Designing a nanobody against an archaeal KEOPS subunit

The target is a subunit of the KEOPS complex from an unclassified member of Candidatus Bathyarchaeota, and the sequence used here may be just one domain of the protein. The site of interest lies where a beta strand and the loop that follows it run alongside a helical surface.

Target sequence: MSLLHEAELRIRFEDRLKAEAILKALEPDNKTAPEGLTVEGYVSDSTLVVRVRTSLGVGTLLNTLDDLIICLSTADRCISDAVQSRSDSS

The binder is a nanobody (VHH) of 126 residues, with three variable loops called CDR1, CDR2 and CDR3.

Starting design: QVQLVESGGGLVQAGGSLRLSCAASGRISNLFYMGWFRQAQGKEREFVATIFLDDGEPYYTNSVKGRFTISRDDATNTVYLQMNSLKPEDTAIYYCAASPFEVAGLAPPAGLYAYWGQGTQVTVSS

Predicted structure:
């Protein structure tokens, strides 16, 4: 009888390539998660899905979601700039 | 990425009505939610109303239920907040906000809104 908190965060992108680039940008942060906290991401069609599971309490779940939003917003801007630059130069 | 432009704010007497508009442009096909937050002087920003863009399901904070109605026009990518029976306590800067994020089955908290408008002042005189 363990209290497991779980949430699924979804972000819809224009295409799968963008979603996969964002996922790859998150992988270093996901690998440093503390014990009792799991952050896993995958791409379905053009949607990035990030699942957070934790037994460390609902406060940890909410803080992790907040941190993910900041990371995703930052990565989205960086990758959008890079993709646009490649498109313009070709 | 996404630009949000609010309009419709102003001065109104208690009991009156206003309709706020928020026009979205840019990369809008990725949005899950568009909605409204407000910030009264000296207070923290608070959730008012949001609409899930896939099905049009509205969500409201308790203090505005029955008085405010959120709606959208898909053709113009515009979200409206119809504010009726206004009270002096509704005085605030109202911000349009949009989220490319969804947490299953929940209206998102403020932290999930990545895009924000400049705000429009609503003042309700007694």
């Amino acid at each position: 009888m363990s209290l497991l908190h779980e949430a699924e965060l979804r972000i819809r992108f224009e295409d799968r390539l963008k979603a996969e680039a964002i996922l790859k940008a998150l992988e270093p942060d996901n690998k440093t998660a503390p014990e009792g906290l799991t952050v896993e991401g995958y791409v379905s069609d053009s949607t990035l899905v990030v699942r957070v599971r934790t037994s460390l309490g609902v406060g940890t779940l909410l803080n992790t979601l907040d941190d993910l939003i900041i990371c995703l917003s930052t990565a989205d801007r960086c990758i959008s700039d890079a993709v646009q630059s490649r498109s313009d130069s070709s | 990425q996404v630009q949000l432009v609010e309009s419709g704010g102003g001065l109104v007497q208690a009991g009156g009505s206003l309709r706020l508009s928020c026009a979205a442009s840019g990369r809008i096909s990725n949005l899950f939610y568009m909605g409204w937050f407000r910030q009264a002087q000296g207070k923290e920003r608070e959730f008012v109303a949001t609409i899930f863009l896939d099905d049009g399901e509205p969500y409201y904070t308790n203090s505005v239920k029955g008085r405010f109605t959120i709606s959208r026009d898909d053709a113009t990518n515009t979200v409206y907040l119809q504010m009726n029976s206004l009270k002096p306590e509704d005085t605030a800067i109202y911000y349009c906000a949009a989220s490319p994020f969804e947490v299953a089955g929940l209206a998102p908290p403020a932290g999930l809104y990545a895009y924000w408008g400049q705000g429009t002042q609503v003042t309700v005189s007694s």

Residues are numbered sequentially along each chain, not by an antibody scheme. All structures and outcomes here come from model predictions, and none has been measured. Each trial mutates the current lead, the best design up to that point, and is judged against it. We begin from a design that the model cannot place on the target with confidence.

Trial 1 makes the mutation G111S in CDR3. With no reliable starting complex, the binder's Gly111 has no contacts we can assign. The predicted effect is positive, and this design becomes the current lead. The nanobody now takes a defined position, with Ser111 hydrogen bonded to the target's Asp66. A small hydroxyl suits a carboxylate partner, and replacing glycine may also steady the loop.

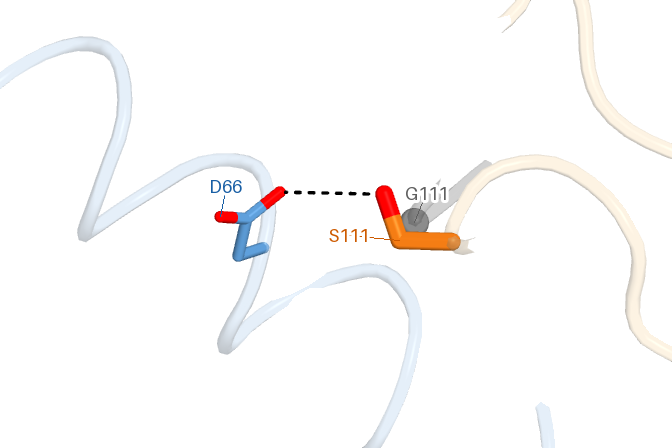
G111S is shown with the target's Asp66; in the close-ups the old side chain is gray, the new one orange and the target's residues blue. The close-ups each come from a single predicted structure, whose polar contacts are dashed; the text counts only contacts that most of the models share.

Trial 2 tests F32Q in CDR1, where the binder's Phe32 lies against Arg10 and Arg12 of the target strand. Here the predicted effect is negative, and Phe32 stays. The model no longer settles on a binding position. An aromatic ring offers a broad, flat surface to arginine side chains, which a flexible, polar glutamine probably cannot replace.

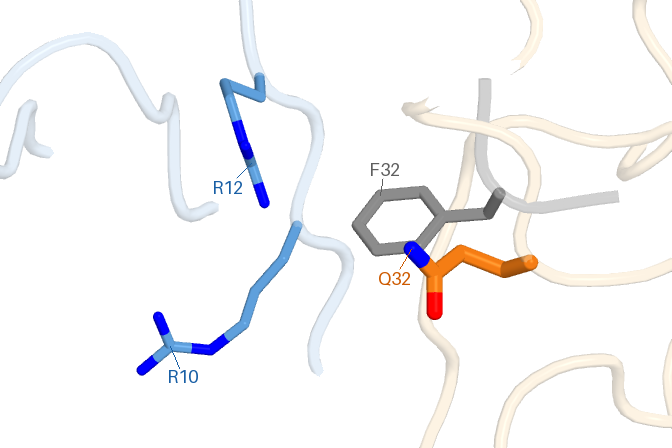
A close-up of F32Q includes the target's Arg10 and Arg12.

In trial 3 the mutation is P100I, at a CDR3 proline that only grazes the target's Arg10, Ile11 and Arg12. The predicted effect is neutral, so the current lead is unchanged. Ile100 rests against Ile11, and the backbone of the binder's Leu31 gains a hydrogen bond to Arg12. These gains may be offset by losing proline's restraint on the loop.

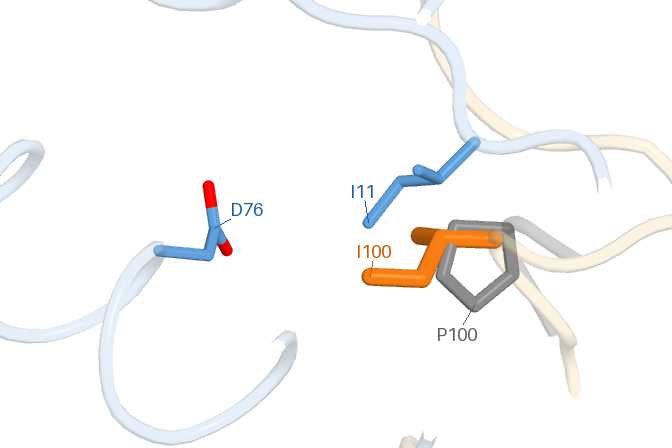
P100I appears with the target's Ile11 and Asp76.

Trial 4 combines S29D in CDR1 with F101W in CDR3. The binder's Ser29 brushes the target's Arg12, while Phe101 nestles among Leu9 and Ile11 of the strand and Ile69 and Leu72 of a helix. The pair has a negative predicted effect and is dropped. No dependable complex emerges. Tryptophan may be too large for that hydrophobic pocket, but the new aspartate could also be responsible.

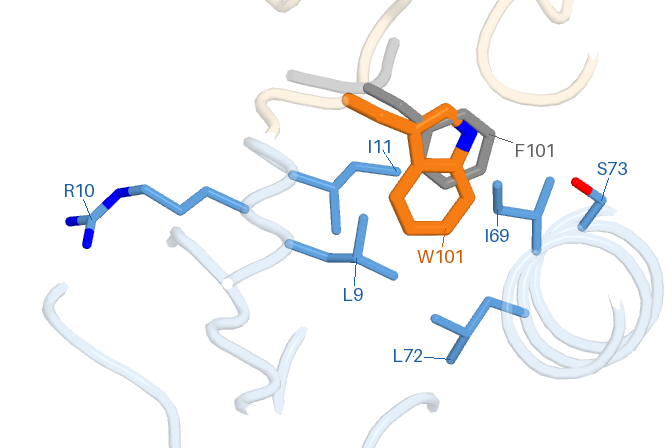
F101W is drawn with the target's Leu9, Arg10, Ile11, Ile69, Leu72 and Ser73.

Trial 5 pairs N30I in CDR1 with A114Q in CDR3. The binder's Asn30 sits against the target's Arg12 and Phe13, and Ala114 makes only glancing contact with Ser73. Together they give a strongly positive predicted effect, and both enter the current lead. Ile30 keeps the old contacts and extends to Glu14, Gln114 hydrogen bonds to Ser73, and the binder's Pro100 now forms a main-chain hydrogen bond with the backbone of Arg12. Isoleucine plausibly covers the nonpolar parts of the target's loop better, while glutamine has the reach and polar groups that alanine lacks. We cannot divide the credit between them.

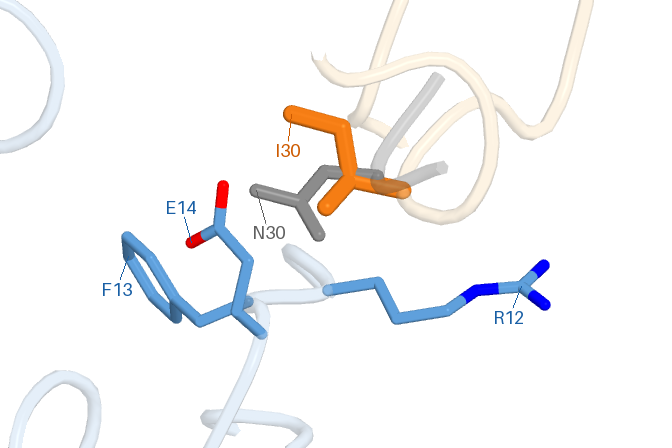
N30I is seen beside the target's Arg12, Phe13 and Glu14.

Trial 6 changes two CDR3 residues, with F101K and L112E. The binder's Phe101 occupies the pocket between strand and helix, and Leu112 leans on the target's Ile69. The predicted effect is strongly negative, and neither mutation is kept. The model loses confidence in where the nanobody sits. Both mutations put a charge against nonpolar surface, which likely costs hydration with nothing gained in return, though their separate shares are unknown.

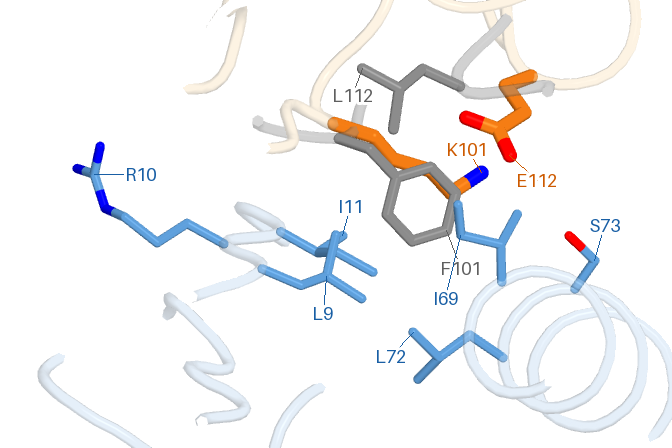
This view of F101K and L112E includes the target's Leu9, Arg10, Ile11, Ile69, Leu72 and Ser73.

Trial 7 returns to P100I, in a design where the binder's Pro100 has its backbone hydrogen bond to the target's Arg12. This time the predicted effect is negative, so proline remains. Ile100 again meets Ile11, but the backbone bond disappears, as do the binder's Ile30 contact with Glu14 and its Gln114 bond to Ser73. Isoleucine has the same backbone carbonyl as proline, so the loss suggests a shift in the loop. A mutation that is harmless in one background can be costly in another.

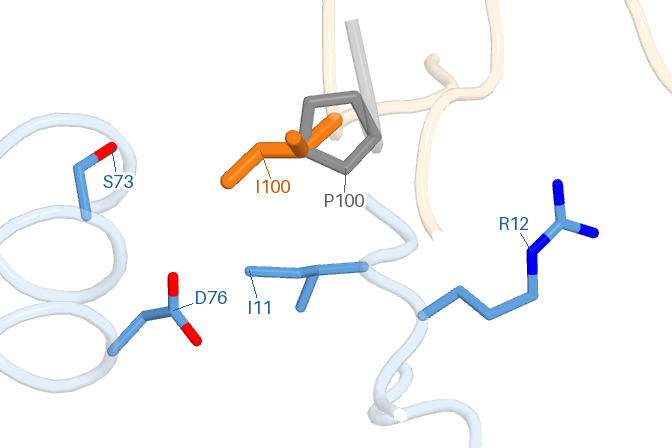
P100I is pictured with the target's Ile11, Arg12, Ser73 and Asp76.

Trial 8 introduces R27W in CDR1. The binder's Arg27 lies along the target's Glu14 and forms salt bridges with it and with Asp76, while sitting close to the like charge of Lys18. The mutation is set aside, as its predicted effect is negative. Trp27 still touches Glu14 but cannot form salt bridges. Pairing with the acidic residues seems to be worth more than relief from the nearby lysine.

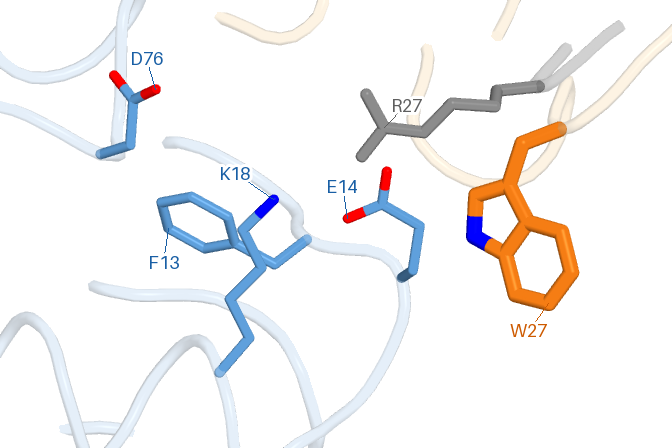
R27W is shown among the target's Phe13, Glu14, Lys18 and Asp76.

Trial 9 reverses a charge in CDR2 with D54K. The binder's Asp54 forms a salt bridge with the target's Arg12. A large negative effect is predicted, and the aspartate is retained. The mutant has no reliable placement on the target, probably because an attraction to Arg12 has become a repulsion.

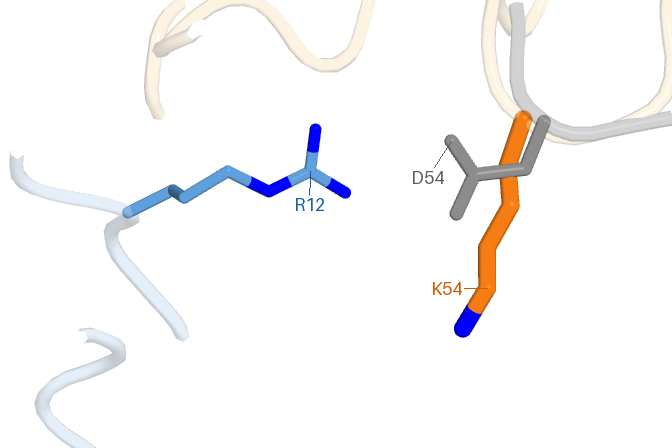
D54K is drawn with the target's Arg12.

Trial 10 makes F101L, replacing the binder's ring that contacts the target's Leu9, Ile11, Ile69 and Leu72. The predicted effect proves strongly negative, leaving the current lead as it is. Leu101 reaches Ile11 and Ile69 but not Leu9 or Leu72, and the binder's Gln114 loses its bond to Ser73. Being hydrophobic is apparently not enough when the side chain fills only part of the pocket.

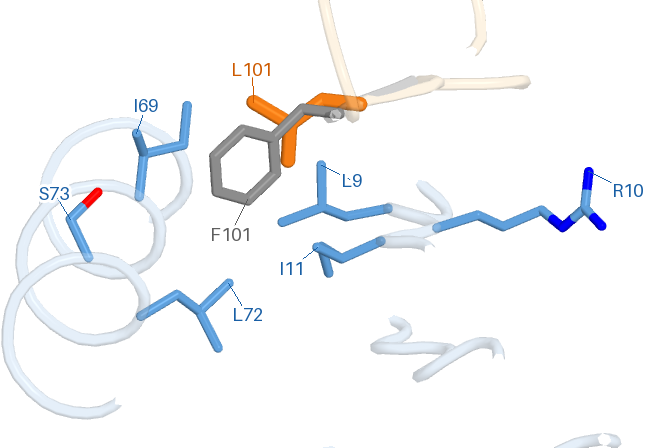
The close-up of F101L shows the target's Leu9, Arg10, Ile11, Ile69, Leu72 and Ser73.

In trial 11, P109K replaces a CDR3 proline that has no consistent contact with the target. Its predicted effect is large and positive, and Lys109 joins the current lead. The lysine forms a salt bridge with the target's Asp66, which also accepts the hydrogen bond from the binder's Ser111. The likely gain is a complementary charge from a position that previously offered the target little, although removing proline may also let the loop adjust.

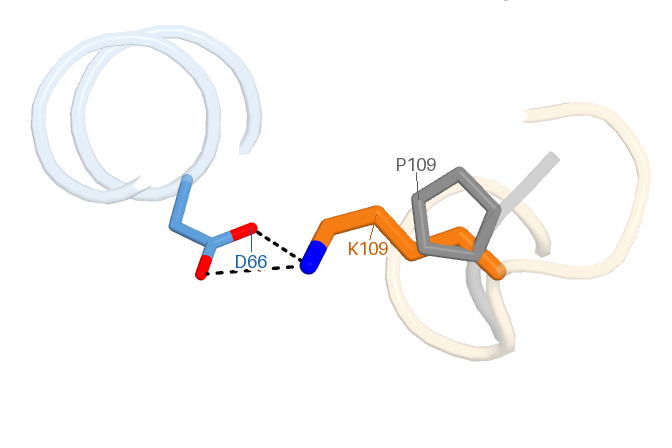
P109K appears next to the target's Asp66.

Trial 12 tries S111Y, at the binder serine that hydrogen bonds to the target's Asp66. The predicted effect comes out negative, and serine stays. Tyr111 lies against Asp66 and Ile69 without that bond. The binder also loses the Lys109 salt bridge and the Leu112 contact with Ile69, which suggests that the large ring displaces its neighbours.

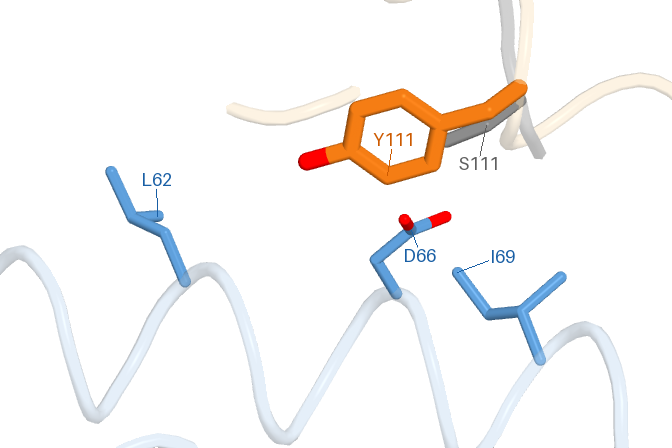
S111Y is shown with the target's Leu62, Asp66 and Ile69.

Trial 13 shortens a CDR1 side chain with I30V. The binder's Ile30 covers the target's Arg12, Phe13 and Glu14. Essentially no effect is predicted, and the current lead keeps isoleucine. Val30 touches the same residues, so either branched hydrophobic side chain seems to serve. The binder's Leu112 loses contact with Ile69, with no evident overall cost.

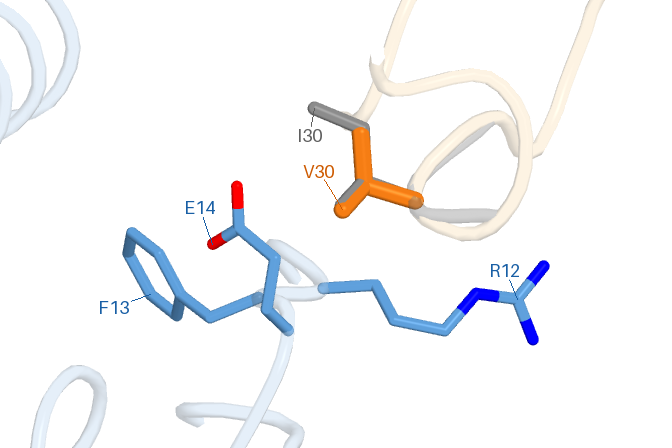
I30V is viewed alongside the target's Arg12, Phe13 and Glu14.

Trial 14 makes S29T, where the binder's Ser29 has only marginal contact with the target's Arg12. The predicted effect is negligible, and the mutation is not carried forward. Thr29 is just as peripheral, so its extra methyl group probably finds little to interact with.

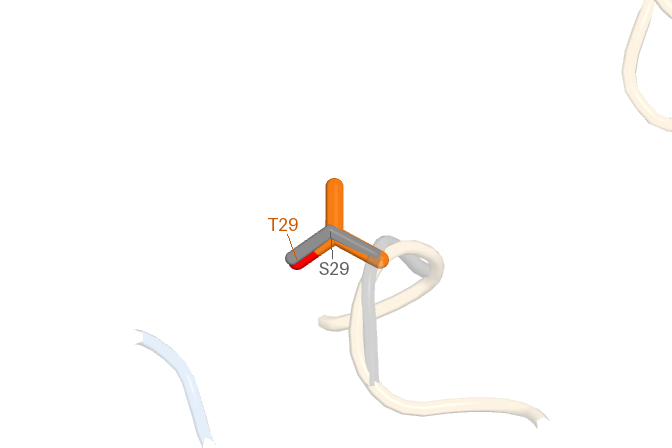
S29T is shown with no target residue close enough to be drawn.

Trial 15 tests E102F in CDR3. The binder's Glu102 runs along the target's Arg10, forming both a backbone-to-backbone hydrogen bond and a salt bridge. The change has a negative predicted effect and is discarded. Phe102 preserves the backbone bond and still lies against Arg10, which points to the missing salt bridge as the cost.

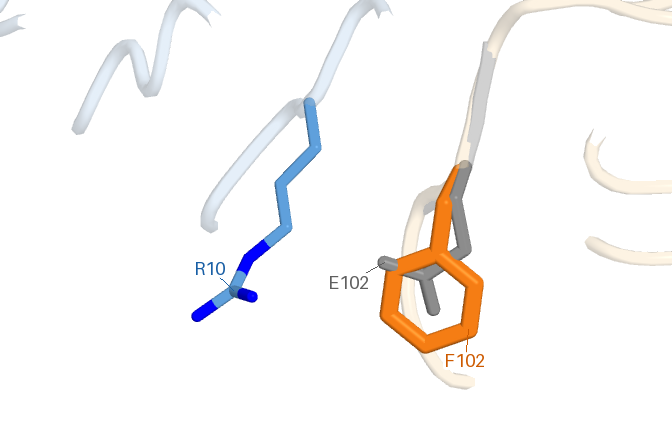
E102F is pictured with the target's Arg10.

Trial 16 puts F101I into the binder, at the phenylalanine spanning the target's Leu9, Ile11, Ile69 and Leu72. For this mutation the predicted effect is negative, so Phe101 remains. Ile101 touches Leu9 and Ile11 on the strand but misses the helix. Elsewhere the binder's Arg27 parts from Asp76, Ile30 from Glu14 and Ser111 from Asp66. A shorter side chain may let the whole nanobody sit differently.

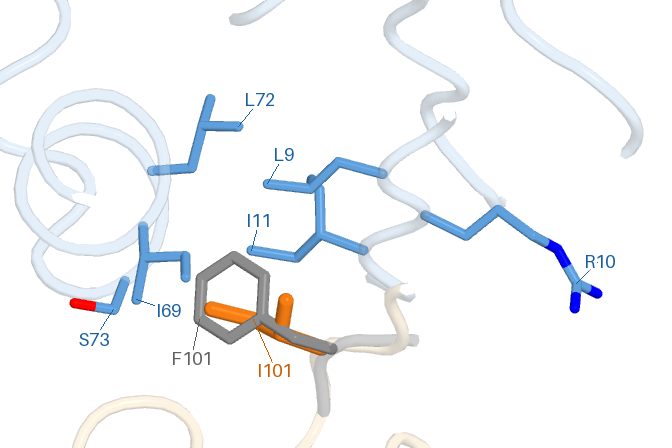
F101I is drawn with the target's Leu9, Arg10, Ile11, Ile69, Leu72 and Ser73.

Trial 17 combines F101I with S111L, replacing both the binder's ring in the pocket and its hydroxyl bonded to the target's Asp66. The predicted effect of the two is negative, and the current lead stands. Ile101 again touches only the strand. Leu111 contacts Asp66, Ile69 and Ile70, and the binder's Leu106 meets Leu65. However, Arg27 loses its salt bridge to Asp76, Ile30 leaves Glu14, and Glu102 no longer rests against Arg10. Since F101I is unfavorable alone, we can say only that the added helix contacts do not rescue it.

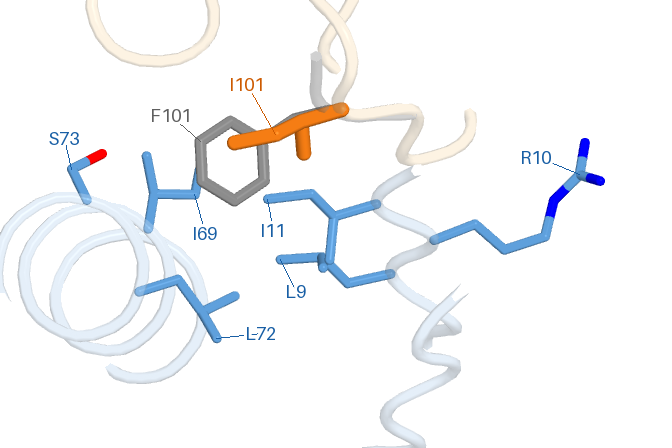
F101I, one of this trial's two mutations, appears with the target's Leu9, Arg10, Ile11, Ile69, Leu72 and Ser73.

Trial 18 makes F101Y, adding a hydroxyl to the binder's ring that sits among the target's Leu9, Ile11, Ile69 and Leu72. The predicted effect is strongly negative, and phenylalanine is kept. Tyr101 touches the same pocket residues, so its own contacts do not explain the drop. Elsewhere the binder loses the Pro100 backbone bond to Arg12, the Ile30 contact with Glu14 and the Leu112 contact with Ile69. Perhaps the hydroxyl fits poorly in a nonpolar pocket and nudges the loops out of position.

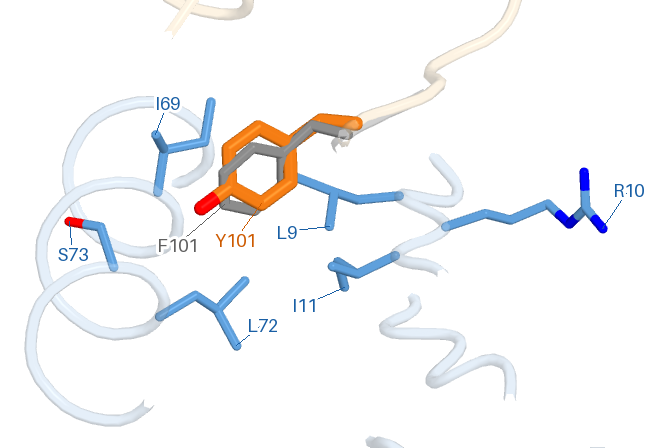
F101Y is shown with the target's Leu9, Arg10, Ile11, Ile69, Leu72 and Ser73.

The best design overall is the one from trial 11, carrying N30I, P109K, G111S and A114Q. It is predicted to be far better than the starting design, and its interface is modelled with confidence.

Final design: QVQLVESGGGLVQAGGSLRLSCAASGRISILFYMGWFRQAQGKEREFVATIFLDDGEPYYTNSVKGRFTISRDDATNTVYLQMNSLKPEDTAIYYCAASPFEVAGLAPKASLYQYWGQGTQVTVSS

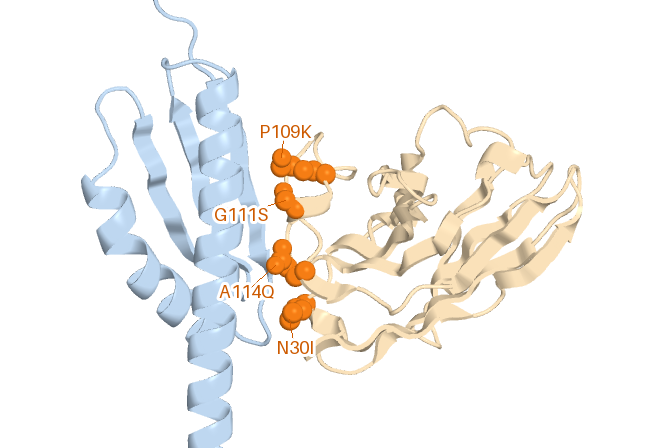
The whole final complex has the target in pale blue and the binder in pale orange, with side chains that differ from the start as orange spheres.

The predictions favor a binder that bridges the target's strand and helix with phenylalanine at position 101, filling the pocket of Leu9, Ile11, Ile69 and Leu72. The binder's Val103 and Leu112 flank it, against Leu9 and Ile69 respectively. Along the strand, they favor backbone hydrogen bonds from the binder's Pro100 and Glu102, an aromatic ring at 32 against the target's Arg10, Ile11 and Arg12, and acids at 102 and 54 to pair with Arg10 and Arg12. Either isoleucine or valine at binder position 30 suits the target's Arg12, Phe13 and Glu14.

The target's acidic residues call for positive partners, with the binder's Arg27 facing Glu14 and Asp76 and its Lys109 facing Asp66. A small hydrogen bond donor at 111 also suits Asp66, and glutamine at 114 reaches Ser73, though it is never tested alone. The predictions argue against smaller or more polar replacements for Phe101, a bulky ring at 111, giving up the proline at 100 once its backbone bond has formed, and removing or reversing any charge that has a partner on the target.